Fitting a minibinder to Anaplasma NusB

This site on N utilization substance protein B (NusB) from Anaplasma posed a mixed chemical problem. Its helices displayed aromatic and aliphatic side chains among polar and charged ones, so a binder had to cover greasy surface while leaving polar groups with partners.

Target: MGVGSESDNLPWYSGKTSARFLAVQGAYSMMFSSYSTEDLDELLEHLCEMRDVLGLGRVDKRLLTKILGSMLSKYSEIDAIISEHISKKWTMDRINLISLSVMRAGICELLCFNTNESVVINEYVDIASYALEDAEVDFVNAILNKAKVVRLGRGAEVQDLVSNGVALLPKSC

Starting 70-residue minibinder: MKAIYKLIFAYSVSKPDEALKHFSAHFEEDLENGIISPEEIKEAKELLEKVADKYPGNPYLEKVKDLINQ

Modelled complex:
């Protein structure tokens, strides 16, 4: 259903949505392979192959490249934010790997880019809904909304994360 | 659908054995529990045909093929 020509009348939505979907796949790939920033072109090549397999159509390659590069360079900061907000329920290693991939890509875009927060959250929650049960989608939604507060509440939330040994991005990304 | 997306994510890694091993075990469990629809099985067959040439002889892909070709 998500494959086909139905989307060719909305290229800008398809392009950015497809880029975010592939970024989630990139985050998933990072769990099984040791990618560095020098491996970005290899990762992009794999994801472009998956674009064809999935029939995603147009992809905003600029957005995809920026998200992947930011995830590779800021991996520990992104995970620190996730760990801060999940430690009250369960441990990081018990989270569904697809959920974690969506969280990583979504948080990366929230922290590193100026995209509207509601747009980012809605896009990544939609991606989660393709692969996850409703309870897991709700969990992803909750975590992304908490990460939004970190971006907006730079004084109070930043101090809490630093106090727990978690560092936020000190700059615009 | 969930099983097909798990396979897609596993395919996206450059070293697929761990991801495909994880996927095949969960797919087998989900299939045994009757929570994989006939439409999902059809989608899995189509995707497996596309990925099989990339990872020929992968034992975890072969396991999934055997499970869905009953």
């Amino acid at each position: 259903m998500g494959v086909g020509s139905e989307s060719d009348n909305l290229p800008w939505y398809s392009g950015k949505t497809s880029a975010r979907f592939l970024a989630v796949q990139g985050a998933y790939s990072m769990m099984f392979s040791s990618y560095s920033t020098e491996d970005l072109d290899e990762l992009l090549e794999h994801l472009c192959e998956m674009r064809d397999v999935l029939g995603l159509g147009r992809v905003d390659k600029r957005l995809l490249t920026k998200i992947l590069g930011s995830m590779l360079s800021k991996y520990s900061e992104i995970d620190a934010i996730i760990s801060e907000h999940i430690s009250k329920k369960w441990t990081m290693d018990r989270i569904n790997l697809i959920s974690l991939s969506v969280m990583r890509a979504g948080i990366c875009e929230l922290l590193c880019f100026n995209t509207n927060e509601s747009v980012v959250i809605n896009e990544y929650v939609d991606i989660a809904s393709y692969a996850l049960e409703d309870a897991e989608v709700d969990f992803v939604n909750a975590i992304l909304n908490k990460a939004k507060v970190v971006r907006l509440g730079r004084g109070a939330e930043v101090q809490d994360l630093v106090s727990n040994g978690v560092a936020l991005l000190p700059k615009s990304c | 659908m969930k099983a097909i997306y798990k396979l897609i994510f596993a395919y996206s890694v450059s070293k697929p054995d761990e991801a495909l091993k994880h996927f095949s075990a969960h797919f087998e469990e989900d299939l045994e529990n009757g929570i994989i629809s006939p439409e999902e099985i059809k989608e899995a067959k189509e995707l497996l045909e596309k990925v099989a040439d990339k990872y020929p002889g992968n034992p975890y892909l072969e396991k999934v093929k055997d499970l869905i070709n009953q």

All structures and binding outcomes described here were computed, not measured.

At the start, the binder's first helix laid Y5 against target F21, Y130 and A131, and F9 against target V24, Q25, Y28 and I98. The following loop and second helix met target F32, while K54 in the third helix paired with target E49. Each mutant was built on the current lead, initially this design, and compared with it.

1. Taken alone, S14I was predicted to bind less tightly than the current lead. In the binder's loop, S14 had hydrogen-bonded to target S33 and Y35 and rested against target H46. The mutant had no reliable placement, but isoleucine lacks a hydroxyl, so losing those bonds was a plausible cause.

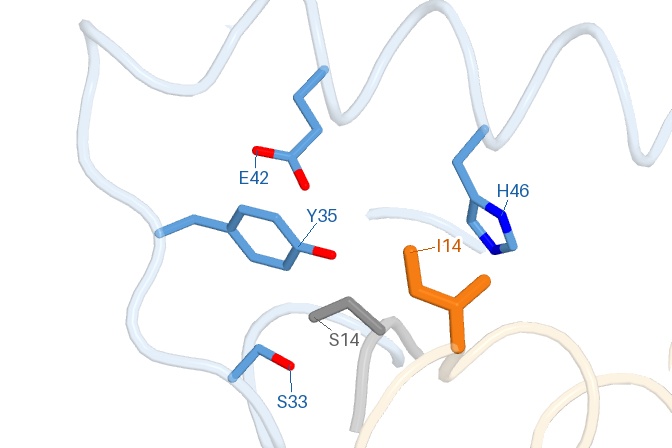
S14I is shown near target S33, Y35 and H46, with the old side chain gray, the new one orange and target residues blue. The close-ups each come from a single predicted structure, whose polar contacts are dashed; only those that persist from model to model count as bonds in the text.

2. For F9A+Y11R+K54R, binding was expected to be weaker than the current lead's. The mutations removed the binder's F9 ring, put a charge where Y11 had met target M50, and altered the salt-bridge partner of target E49. No dependable complex emerged, and the effects could not be separated.

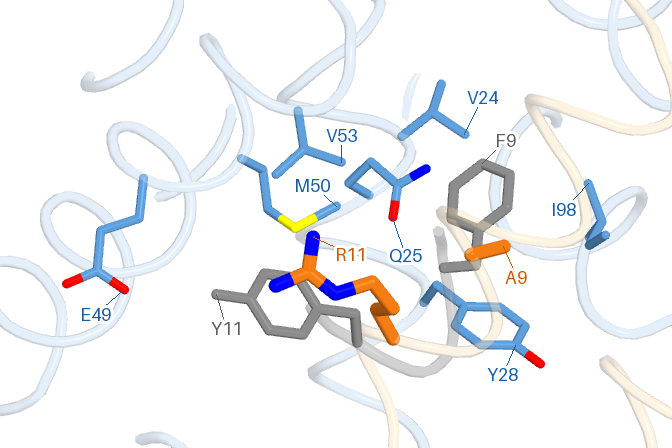
F9A and Y11R are shown with target V24, Q25, Y28, M50 and I98.

3. Between the current lead and S12A, the better predicted binder was the lead. Binder S12, at the end of the first helix, had lain against target Q25 and made a backbone hydrogen bond to target S29. Alanine removes only the hydroxyl, suggesting that this polar group mattered, although the mutant's position was uncertain.

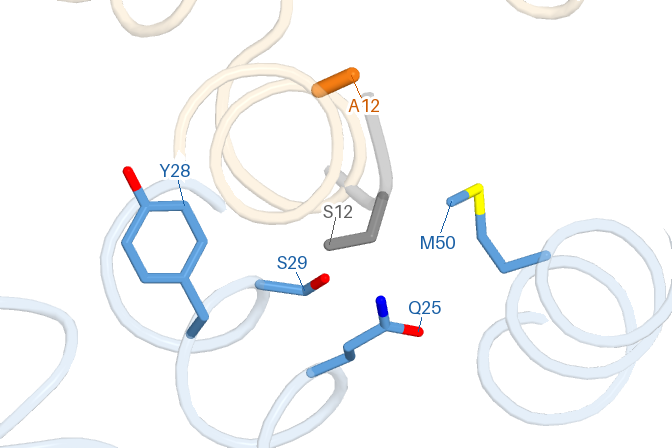
S12A is laid onto the earlier design's pose beside target Q25, Y28, S29 and M50.

4. E18Y+A19I+K50M was evaluated, and the computed effect was unfavorable. Binder E18 and A19 had both touched target F32, while K50 grazed target V53. Branched isoleucine may have crowded a spot suited to alanine, but without a trustworthy complex the cause stayed open.

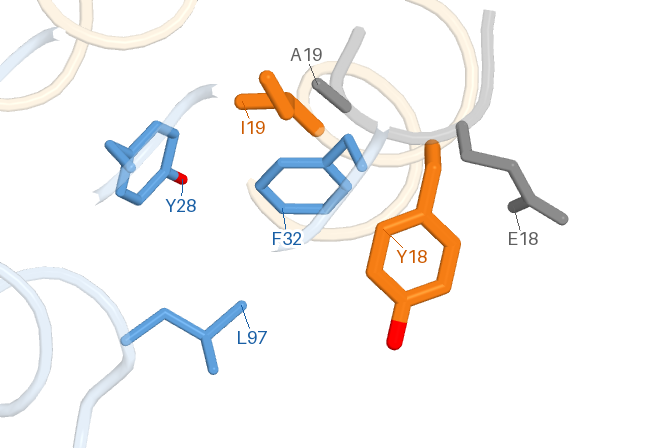
A19I and E18Y are shown with target Y28, F32 and L97.

5. Y11L was predicted to bind far more strongly, and it became the current lead. Like tyrosine, leucine at this first-helix position lay against target M50, but its backbone also hydrogen-bonded to target H46. A smaller aliphatic group probably fitted the flexible methionine better and let the helix settle.

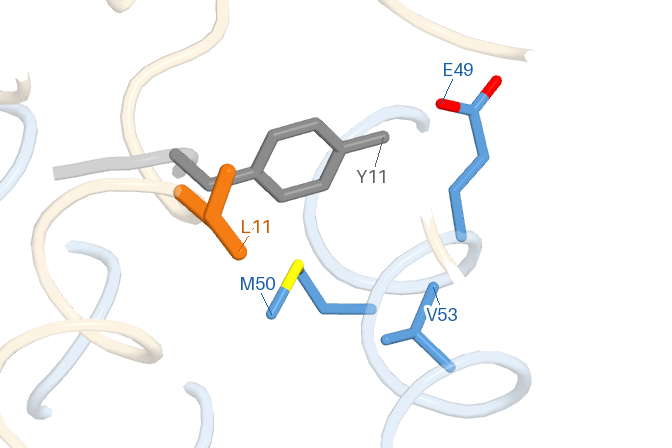
Y11L is shown with target E49, M50 and V53.

6. Taken together, I8F+F9H+L11Y gave far looser predicted binding than the current lead. Binder I8 had contacted target L10 and L54, and F9 had occupied the largely nonpolar patch around target V24. The mutant could not be placed with confidence. Restoring tyrosine undid the previous gain, and a bulkier residue 8 or more polar residue 9 may have added to the cost.

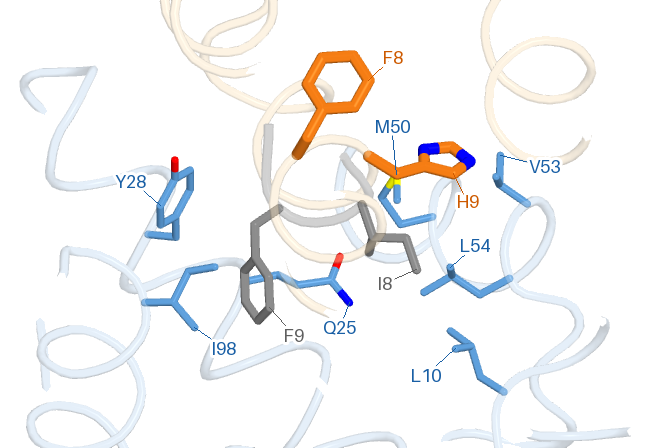
F9H and I8F are laid onto the earlier design's pose near target L10, Q25, Y28, L54 and I98.

7. For A10Y+S12T+S14T, expected binding was much weaker than the current lead's. Binder S12 had hydrogen-bonded to the backbone of target Q25, and S14 to target Y35, while A10 only brushed target Y28. Threonine keeps the hydroxyl but adds a methyl, and tyrosine adds a ring. Crowding was therefore plausible, though no reliable structure showed it.

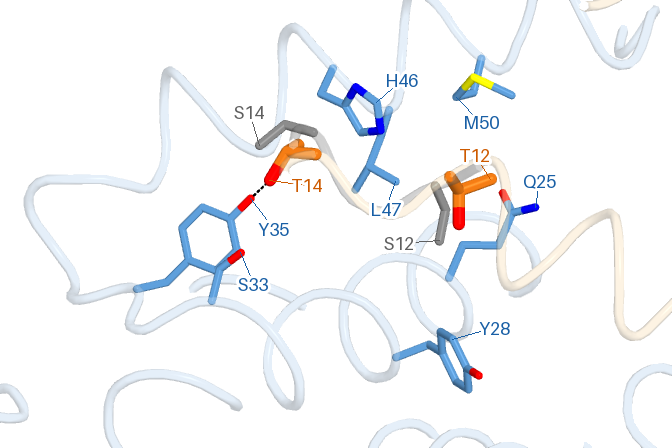
S12T and S14T are shown with target Q25, S33, Y35 and H46.

8. Of the current lead and I4L, the better predicted binder was the mutant, which was carried forward. Neither side chain at this first-helix position touched the target consistently. Elsewhere, binder K50 gained a hydrogen bond to the backbone of target V53. Leucine favors helices more than isoleucine does, so the benefit may have been indirect.

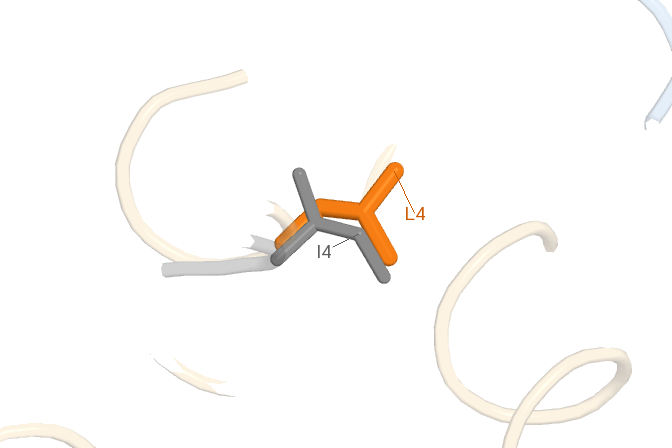
I4L is shown with no target residue close enough to be drawn.

9. Y5F+E18Q+A19S was assessed, and the prediction was unfavorable. Binder F5 kept the tyrosine's partners and added target W12, while Q18 and S19 stayed on target F32. However, binder S14 lost its hydrogen bond to target Y35. That loss may have outweighed the added packing, but it could not be traced to one mutation.

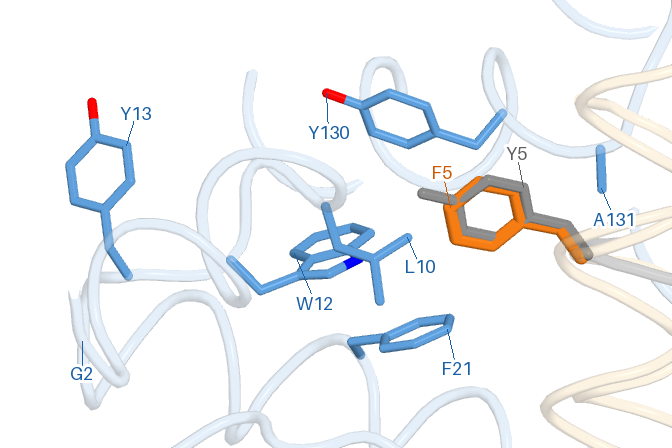
Y5F is shown with target W12, F21, Y130 and A131.

10. I8M was modelled as binding more weakly than the current lead. Methionine still met target L54, and binder H22 gained contact with target L97. Yet binder K50 lost its hydrogen bond to target V53, and V51 its packing there. The stiffer isoleucine perhaps helped keep the third helix seated.

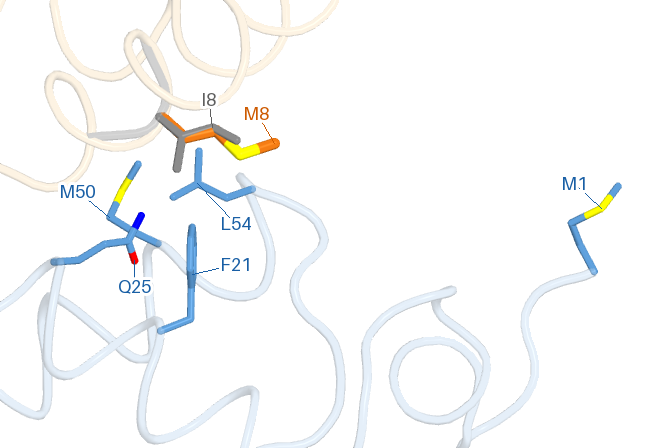
I8M is shown with target F21, Q25, M50 and L54.

11. As a set, M1E+F9A+E43D was predicted to bind far less tightly. Binder F9 had reached target F21, V24, Q25, Y28 and I98, whereas alanine reached only Y28. Binder residues 1 and 43 left the target's N-terminus, and the binder shifted, trading some contacts for others. The missing ring was the likeliest cause, though it was not tested alone.

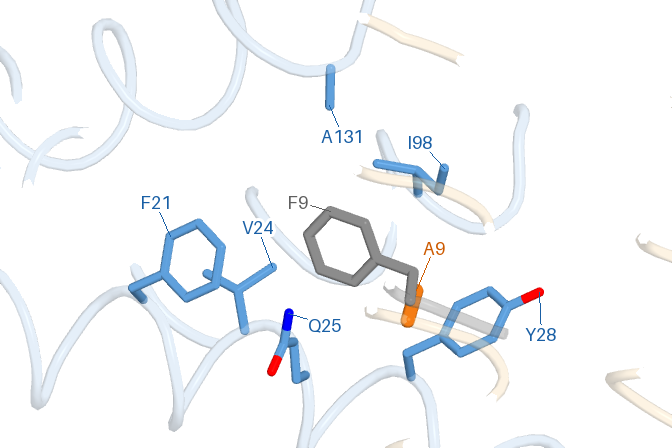
F9A is shown with target F21, V24, Q25, Y28 and I98.

12. For E18Y+H22M+A44I, binding was expected to be stronger, making this the current lead. Binder Y18 stayed on target F32, and M22 joined it where histidine had made no lasting contact. Binder I44 had no steady target partner, while L11 regained its contacts with target H46 and M50. An aromatic ring and a pliable thioether plausibly covered F32 better, but no mutation could take sole credit. E18Y had also appeared in the unfavorable mutant 4, a reminder that context matters.

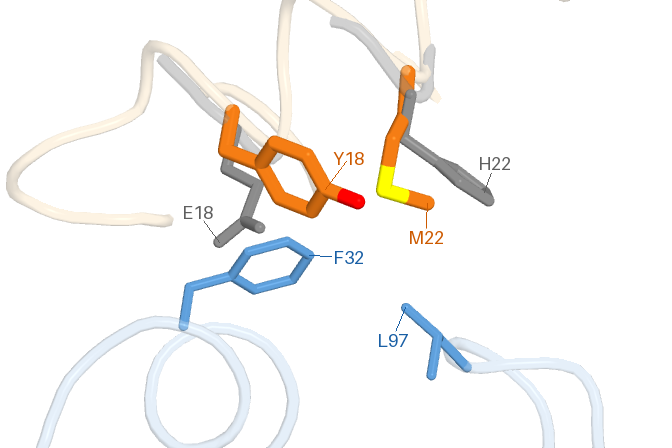
E18Y and H22M are shown with target F32 and L97.

13. Between the current lead and F9E+A19G+E43P, the lead was by far the better predicted binder. No credible arrangement emerged for the mutant. Glutamate would bring charge into the greasy patch that binder F9 had filled, glycine would remove the methyl touching target F32, and proline could disrupt the third helix. Any of these might have contributed.

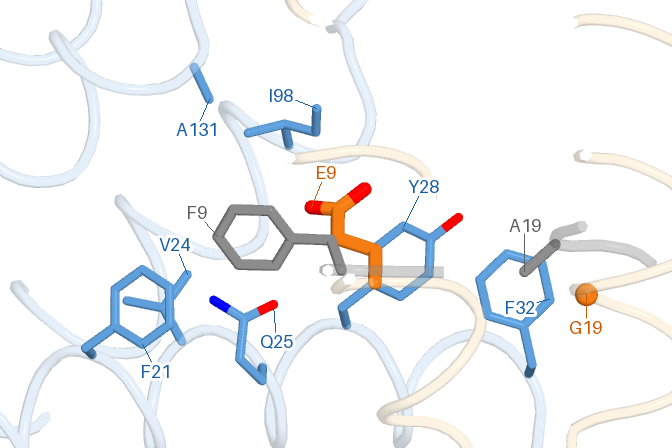
F9E and A19G are shown with target F21, V24, Y28, F32 and I98.

14. V13K+S14A+A19S was evaluated, and the computed call was unfavorable. In the binder's loop, V13 had nestled against target Y28, S29 and F32, but lysine lay against target H46 instead. Binder A14 lost the hydrogen bond to target Y35, while S19 stayed on target F32. New contacts from binder I8 and F9 apparently did not compensate.

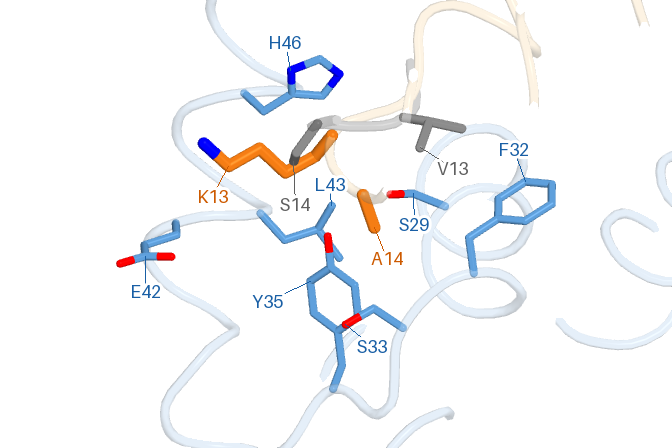
V13K and S14A are shown with target S29, F32, Y35 and H46.

15. Taken together, M1A+V13L+E43Q gave much looser predicted binding. Leucine kept valine's partners, and binder residues 1 and 43 remained peripheral. Although binder K2 gained hydrogen bonds to the target backbone, L11 lost its contacts with target H46 and M50, and S12 its bond to target Q25. The larger residue 13 may have levered the helix end away, though its effect was not isolated.

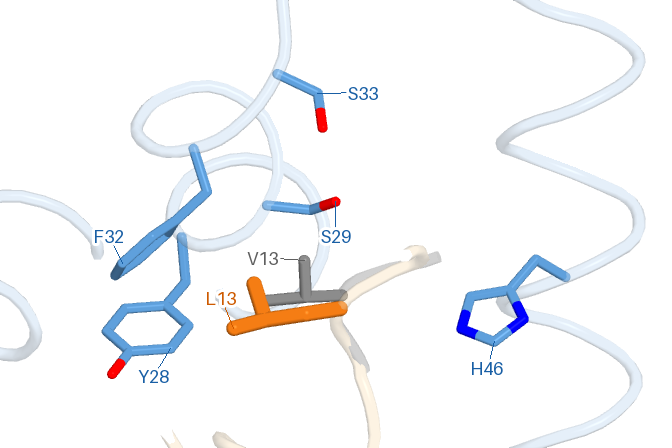
V13L is shown with target Y28, S29 and F32.

16. For L11G, binding was expected to be far weaker than the current lead's. Glycine hardly reached target M50, the backbone bond to target H46 disappeared, and binder S12 lost its bond to target Q25. Since tyrosine had also fared much worse than leucine, this position seemed to need a medium-sized hydrophobic side chain.

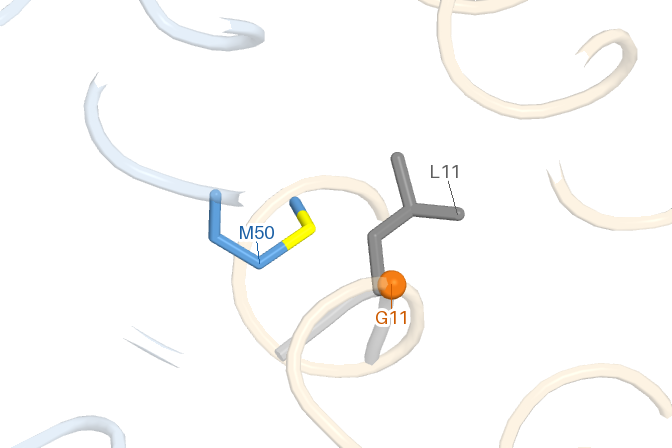
L11G is shown with target M50.

17. V13W was computed to bind far more weakly than the current lead. Tryptophan kept target S29 and F32 but lost target Y28. Its backbone gained a hydrogen bond to target H46, and binder I8 added contacts with target F21 and Q25. These contacts did not readily explain so large a drop, although the ring may have been too bulky for valine's niche.

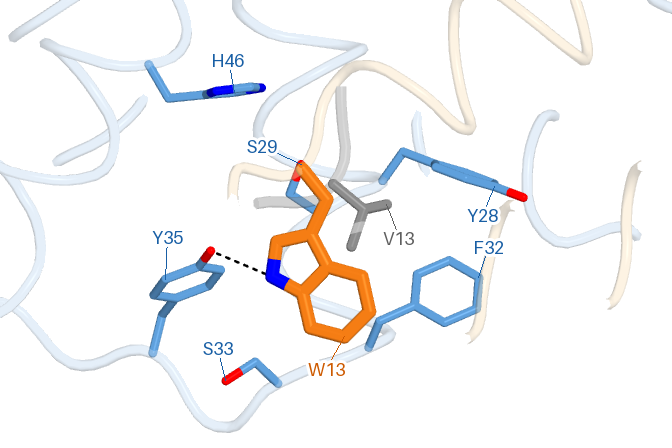
V13W is shown with target Y28, S29, F32 and H46.

The best design overall was mutant 12, which carried I4L+Y11L+E18Y+H22M+A44I. It was predicted to bind far better than the start, with a confidently modelled interface.

Final sequence: MKALYKLIFALSVSKPDYALKMFSAHFEEDLENGIISPEEIKEIKELLEKVADKYPGNPYLEKVKDLINQ

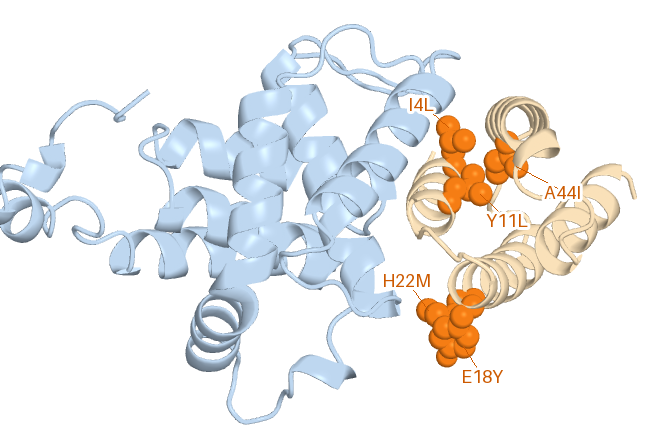
The whole final complex is shown with the target pale blue, the binder pale orange and side chains that differ from the start as orange spheres.

The predictions favored a binder whose first helix presented a nonpolar face: Y5 against target F21, Y130 and A131, I8 against target L54, F9 in the patch around target V24 and Y28, and L11 against target M50. At the helix end and loop they favored compact residues, with V13 beside target Y28 and F32, and S12 and S14 hydrogen-bonding to target Q25 and Y35. The preferred second helix covered target F32 with Y18, A19 and M22, while the third placed K50 and V51 on target V53 and K54 opposite target E49. Leucine was preferred at binder position 4 despite lacking a steady contact.

Single mutations argued against tyrosine or glycine at binder position 11, methionine at 8, tryptophan at 13, and loss of the serine at 12 or 14. Every mutant that replaced binder F9 was also predicted to bind worse, although each carried other mutations too.